# Side chains at a metallo-hydrolase interface

The target is an archaeal metallo-hydrolase with the metallo-β-lactamase (MBL) fold. Its binding site consists mostly of loops, with a helix alongside.

Target sequence: MINQIKSNIWQLCFHSFGSCVYVLKINNKIILIDASSKTAQKELLNDLNKLKINPKKVNVIILTHNHYDHIENIHLFTNAKIYSPENLNESSNIKEIPELKIISAPGHSQESKCYLYKNILFSGDVLFHNGIGRTDLPGSSELQMKKSLKKLQKINYDILCPGHV

Starting minibinder, 89 residues: QRMSEAERRFIRLLREYRRALRNPERLTLEQVRRMMRSLHGAFLDFVREMRERGDVDEEYLNEQYREHERVMYRFSYLLLQKLDEEEQQ

Modelled complex:
Amino acid sequence: MINQIKSNIWQLCFHSFGSCVYVLKINNKIILIDASSKTAQKELLNDLNKLKINPKKVNVIILTHNHYDHIENIHLFTNAKIYSPENLNESSNIKEIPELKIISAPGHSQESKCYLYKNILFSGDVLFHNGIGRTDLPGSSELQMKKSLKKLQKINYDILCPGHV
Amino acid sequence: QRMSEAERRFIRLLREYRRALRNPERLTLEQVRRMMRSLHGAFLDFVREMRERGDVDEEYLNEQYREHERVMYRFSYLLLQKLDEEEQQ
């Protein structure tokens, strides 16, 4: 299912279990935030086709964290530069979209990042509309999540774009 | 095809815990932790059994995975709320 967030931003959500994928057309680049699961691959490709997007024309993939259901389709985008969250911090610059602010938000995973574009927060699996990411699995931390959520409360955004709906 | 014991247990817990979340104030921190462990464990048993059978309906399995995670996201939020309440005694 394709939901248009802005004239140049779309949310792709799937029936199969897998992260949402956000498509951003900014600065003459096609940018994805997350790449979902293998089980959602056909739905992802079908939705990109409906948007007239050839996978080979995707320039950038920005990942929120490294759980399988966010990363399994990156190989389909053979020309994309991949920004992996463990290689980013809040002072990092994503060359293709320098206006994207990087927010470190560990808790669900150690490397978890949120990305802020104007008033839109791409929260991955940190914050959902009706919940928060799990902290009961290996590599997670309740204390870190509490601190990260407190930090996000101070961030000025109007639109939440979570990793799952 | 007949539901297995693992599948019946998972579906029952999912339904019961969804109902319990309608009145979250009635749950203690310890109950929330226990319910999260029980539901996750039942889910893992269900998935393992489905994979071992070799004739799994992948769409059904994905749907149950999604429903399990949605309930776990709600419990995760409630858990942090309960932790905050105990710190502010």

The site includes target loop residues F14 to G18, F128, N130 to L137, H164 and V165, plus helical E142, M145 and K146. The binder lays its third helix across them, with R33, M36 and H40 reaching in from its second.

All structures and binding outcomes here are computational estimates, not measurements. Each variant is built on the template, the best design so far, and compared with it.

## 1. E59D, R74G, Y77N and L80T

What happens when these third-helix side chains all shrink? The variant ranks far worse, with no reliable bound structure. In the template, E59 hydrogen-bonds to target H15, while Y77 and L80 cover target I132. Removing that hydrophobic cover may hurt, but no swap can be singled out.

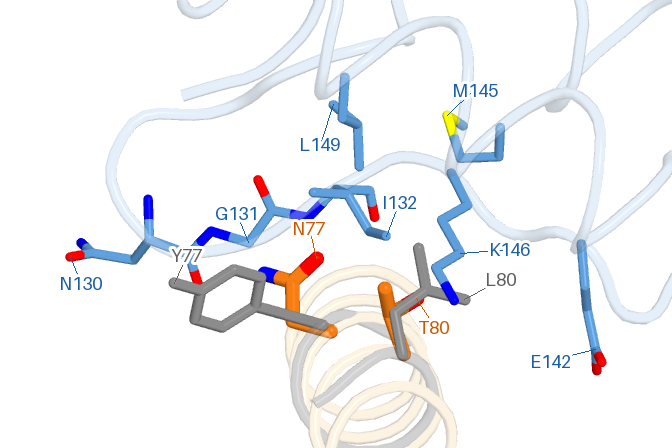
L80T and Y77N overlaid on the template's pose, with old side chains gray, new ones orange, and target residues, including I132 and M145, blue. These views use one predicted model apiece and draw its polar contacts as dashes; the text follows the consensus of the predictions, so the two can differ.

## 2. Y73S

Can serine replace tyrosine in the middle of the interface? The swap is predicted to weaken binding. Serine still meets target F128 and hydrogen-bonds to the I132 backbone, but loses the packing against R134, which probably explains the cost.

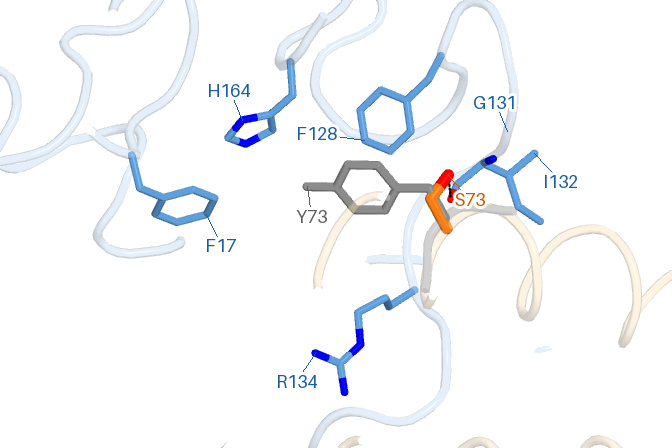
Y73S beside target F128, I132 and R134.

## 3. E87T

Does a negative charge near the binder's C-terminus matter? With threonine there, predicted affinity decreases. E87 forms a salt bridge with target K146, whereas the short, neutral T87 only grazes it. The lost attraction may matter in this template.

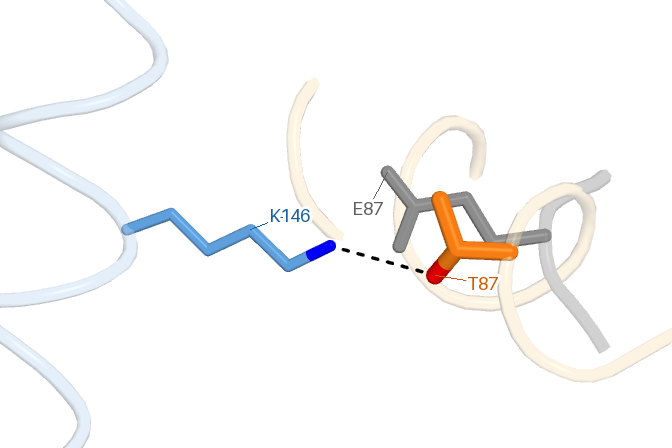
E87T beside target K146.

## 4. Y77F

How much can removing one hydroxyl change? This variant is expected to be a much weaker binder. Y77 rests against target I132, but F77 only skims G131 and I132, and binder Y73 loses its backbone hydrogen bond to I132. That suggests the helix sits differently on the loop.

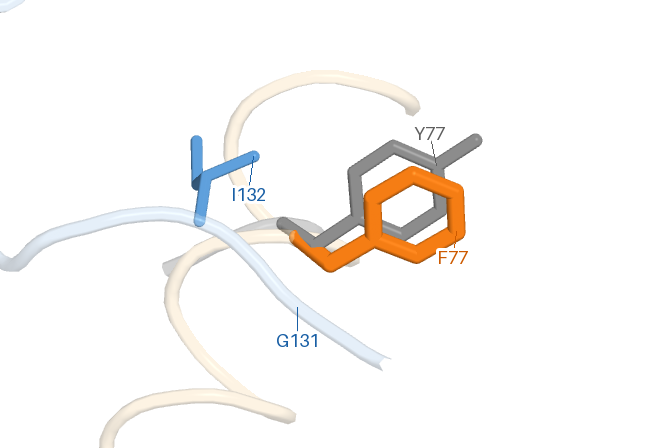
Y77F near target G131 and I132.

## 5. Y73L

What about a branched hydrophobic side chain at position 73? Leucine ranks far worse. Y73 lies against target F128 and R134 and bonds to the I132 backbone, whereas the variant cannot be placed with confidence. Since even serine retains a pose, leucine's shape may be the difficulty.

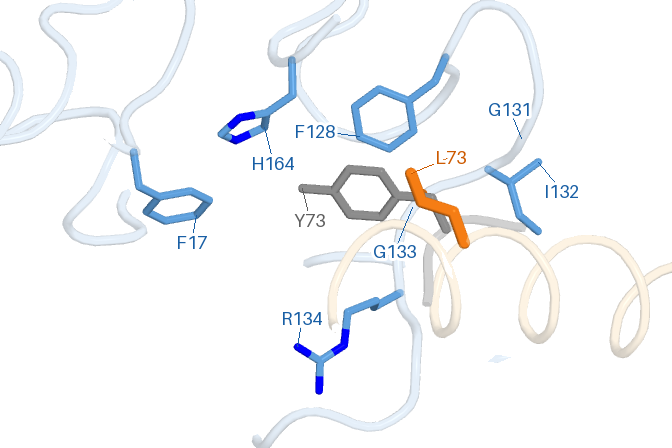
Y73L with target F128, I132, R134 and H164.

## 6. L80M

Does trading one hydrophobic residue for another make a difference? Predicted affinity increases, and M80 enters the template. Like leucine, it nestles against target I132, M145 and K146, though it gives up contact with E142. Its flexible, unbranched chain may fit better between the target's loop and helix.

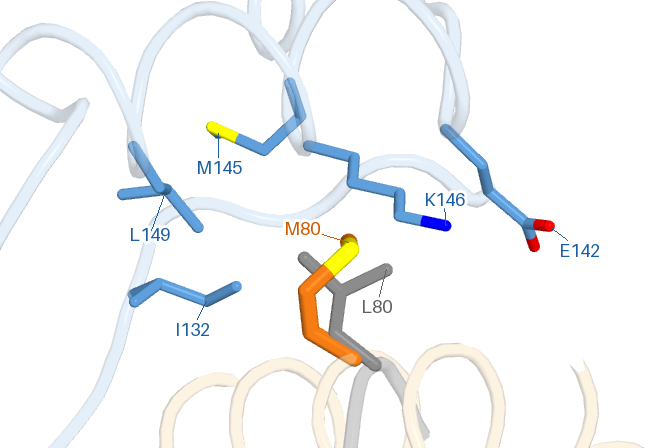
L80M among target I132, E142, M145 and K146.

## 7. M36I, E69Y, Y73S and S76L

What if the side chains around the target's central loop change together? Predicted affinity decreases sharply, and no dependable pose emerges. In the template, M36 touches target D136, E69 pairs with R134, and Y73 and S76 meet I132. Lost charge and redistributed bulk could both contribute.

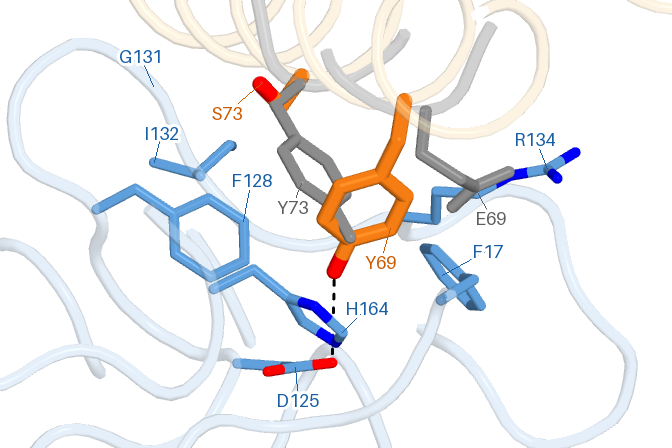
Y73S and E69Y near target F17, F128 and R134.

## 8. S76N

Would a larger polar residue suit position 76? Asparagine is predicted to weaken binding greatly. It keeps serine's contact with target I132, reaches R134, and hydrogen-bonds to T135 and the G133 backbone. Binder M80 gains contacts too, while M36 leaves target D136. The added bulk may shift the binder, so extra contacts need not mean a better fit.

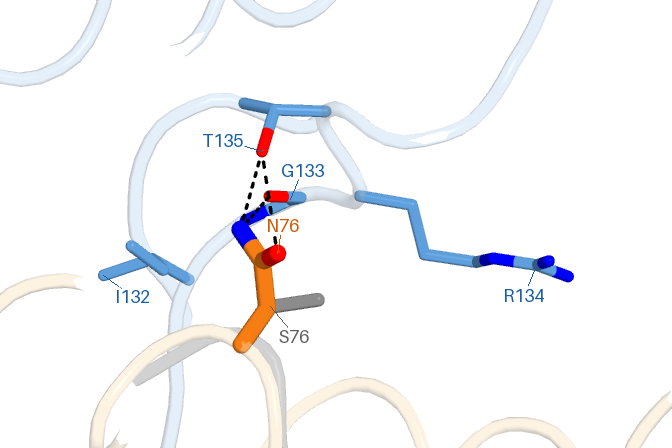
S76N beside target I132, G133, R134 and T135.

## 9. N62Y, R66E, M72F and R74I

How does the third helix fare with more rings and less positive charge? It yields a variant that ranks far worse. Y62 reaches target F17 and T39, and F72 adds D136, but E66 loses arginine's hydrogen bond to the H15 backbone. Position 74 stays peripheral. Elsewhere, binder Y73 leaves target R134 and D84 loses its salt bridge to K146, so the losses may outweigh the gains.

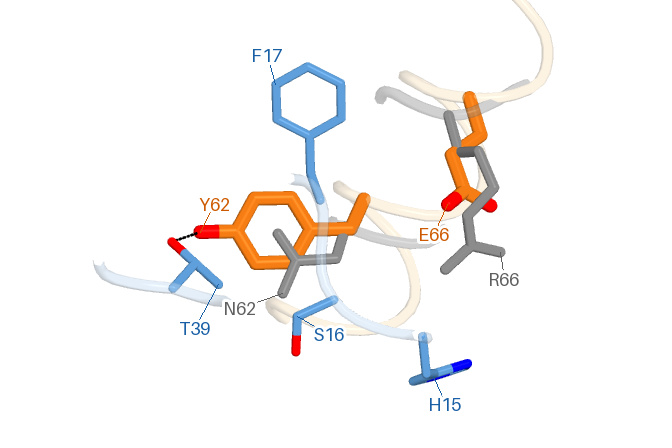
R66E and N62Y with target H15, S16, F17 and T39.

## 10. E59I, E69R, Y77F and L79M

What follows when a charge reversal accompanies three hydrophobic swaps? A much weaker binder is expected. R69 meets target F17 and H164 but cannot replace glutamate's salt bridge to R134. I59 hardly reaches target H15, while M79 stays against E142. Binder Y73 again loses its backbone bond to target I132, so Y77F could account for much of the decline.

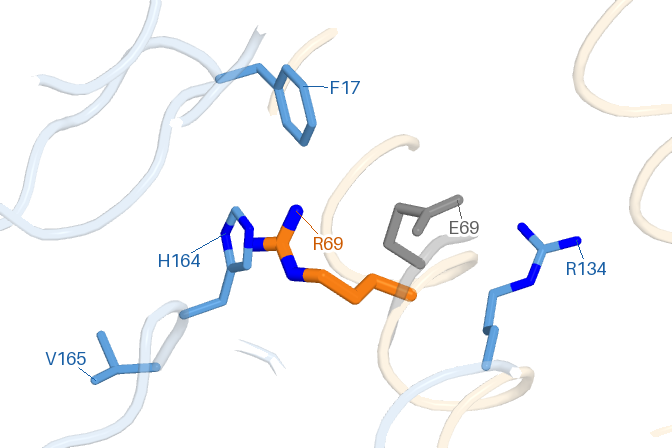
E69R near target F17, R134 and H164.

## 11. S76L

Would position 76 take a hydrophobic residue? Predicted affinity decreases steeply. Serine tucks against target I132, whereas the leucine variant has no trustworthy pose. Together with asparagine's result, this suggests a space too tight for larger side chains, polar or not.

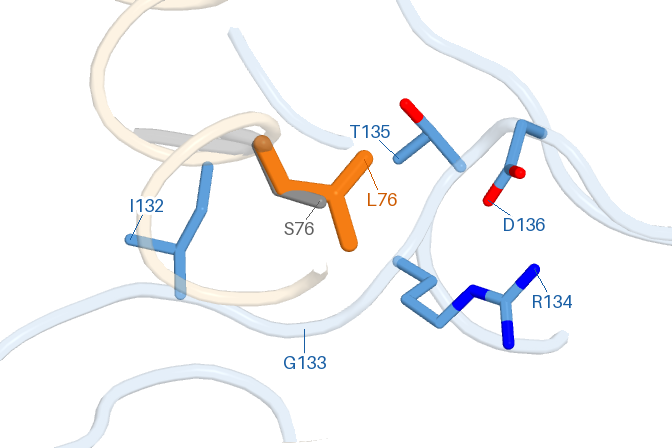
S76L overlaid on the template's pose, beside target I132 through D136.

## 12. M72I

Can isoleucine stand in for methionine? The swap is predicted to weaken binding substantially. Both residues touch target R134, but with I72, binder E69 loses its salt bridge to R134 and Y73 loses its packing on R134 and H164. Branching close to the backbone may disturb these neighbors.

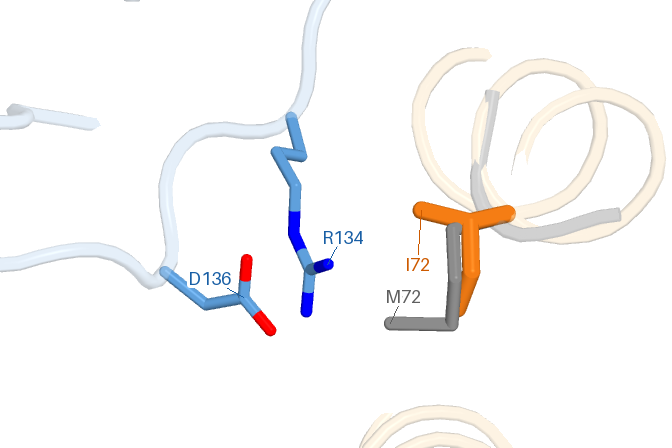
M72I beside target R134 and D136.

## 13. R33K

Are two positive residues interchangeable on the second helix? Lysine ranks worse. R33 forms a salt bridge with target E142, while K33 finds no lasting partner, and binder L79 also slips off E142. Arginine's longer reach and broader charged group probably matter.

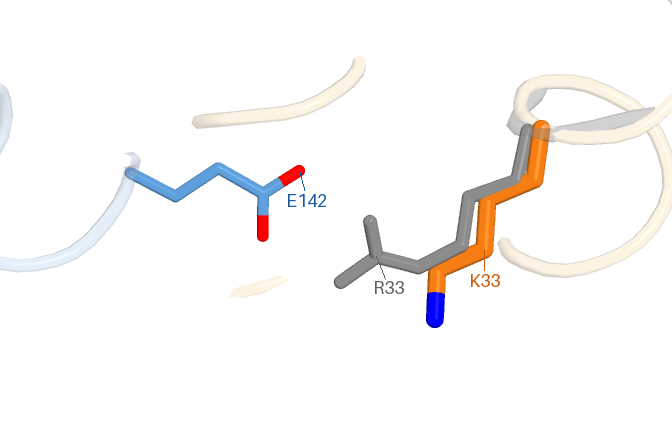
R33K near target E142.

## 14. N62S

What does a smaller polar residue do early in the third helix? It is predicted to strengthen binding, and S62 joins the template. N62 only brushes target S16 and F17, whereas serine hydrogen-bonds to the F17 backbone, a plausible source of the gain. Binder Y65 also settles against target Y68, although R66 loses its packing on target H15, as does L79 on E142.

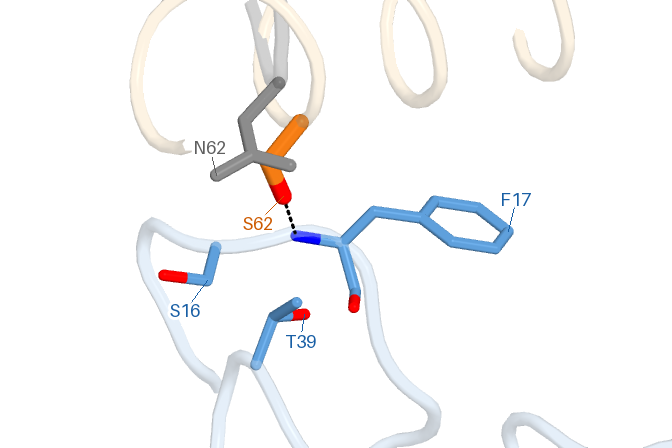
N62S beside target S16, F17 and T39.

## 15. Y65A, R66Y, Y73S and Y77L

What if three tyrosines go and another appears elsewhere? The variant ranks better, and all four swaps pass into the template. Where R66 bonds to the target's H15 backbone, Y66 lies along F14 to F17 and hydrogen-bonds to the backbones of F14, S16 and G18. A65 keeps target F17 but loses Y68, S73 keeps F128 and I132 but loses R134 and H164, and L77 still covers G131 and I132. Binder E69 loses its salt bridge to target R134.

Y66 may offset these losses, though its effect is not isolated. Y73S ranks worse alone, so a swap's solo result need not foretell a combination's.

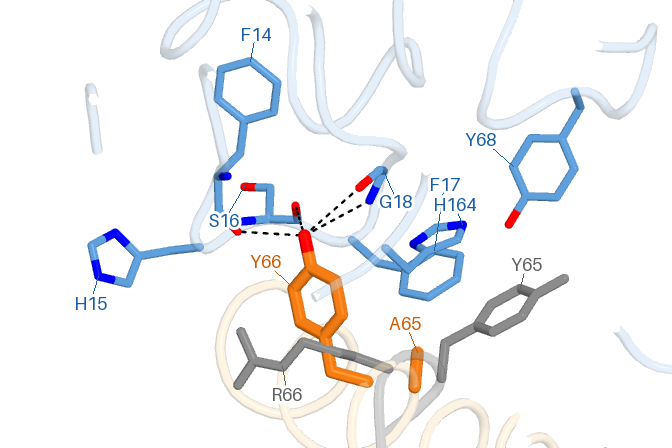
R66Y and Y65A with target F14 through G18 and Y68.

## 16. E87A

How does the current template respond to alanine at position 87? Predicted affinity is essentially unchanged. The salt bridge to target K146 disappears, as does binder Y66's packing on target F14. Threonine also removes that bridge, and the contacts do not explain the differing outcomes. The template keeps E87.

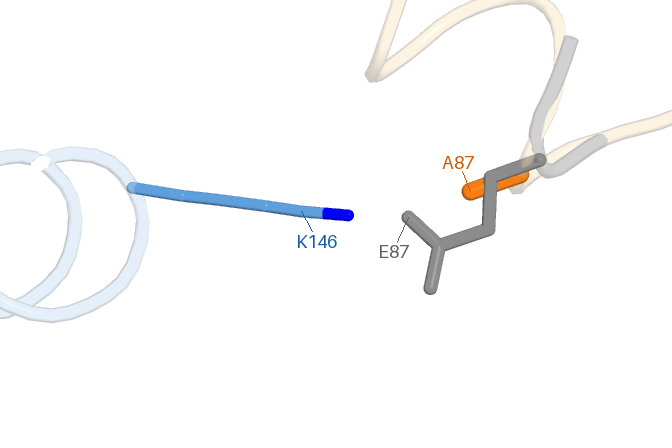
E87A beside target K146.

## 17. E69H, S76P, L79F and D84L

Can the third helix exchange two acids while taking on proline and phenylalanine? The variant ranks far worse, and its placement is uncertain. In the template, E69 meets target H164, S76 meets I132, L79 grazes T135 and E142, and D84 pairs with K146. Proline may distort the helix, but the other swaps could also contribute.

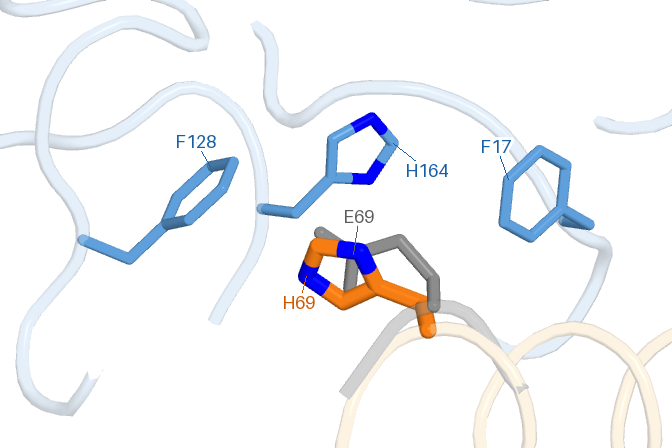
E69H overlaid on the template's pose, near target F17, F128 and H164.

## What the target asks of a binder

The best design carries N62S, Y65A, R66Y, Y73S, Y77L and L80M. It ranks far better than the start, and its interface is predicted with confidence.

Final sequence: QRMSEAERRFIRLLREYRRALRNPERLTLEQVRRMMRSLHGAFLDFVREMRERGDVDEEYLSEQAYEHERVMSRFSLLLMQKLDEEEQQ

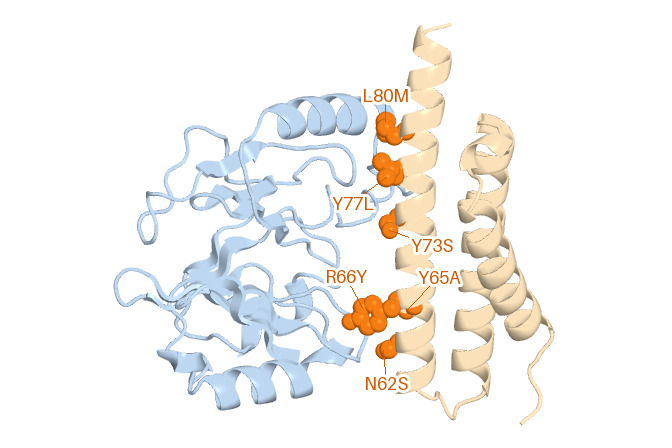
The final complex, with the target pale blue, the binder pale orange, and side chains that differ from the start as orange spheres.

The predictions favor a helix that hydrogen-bonds to the backbone of the target's loops. Against target F14 to G18, that means a small polar serine at binder position 62 and, in combination with its accompanying swaps, tyrosine at 66.

Along the central loop, they favor a small residue at binder position 76, unbranched methionines at 72 and 80, close packing from 77, and a backbone hydrogen bond from 73 to target I132. At the target's helix, they favor binder R33 opposite E142. Binder D84 and E87 both pair with target K146, though E87 appears dispensable in the final design. Binder H40 and R70 hydrogen-bond to target R134 and V165, respectively, but their importance is untested.

The predictions disfavor extra bulk at 76, isoleucine at 72, leucine at 73, phenylalanine at 77 and lysine at 33. Several of these look conservative, which suggests that this site is sensitive to a side chain's exact shape and reach.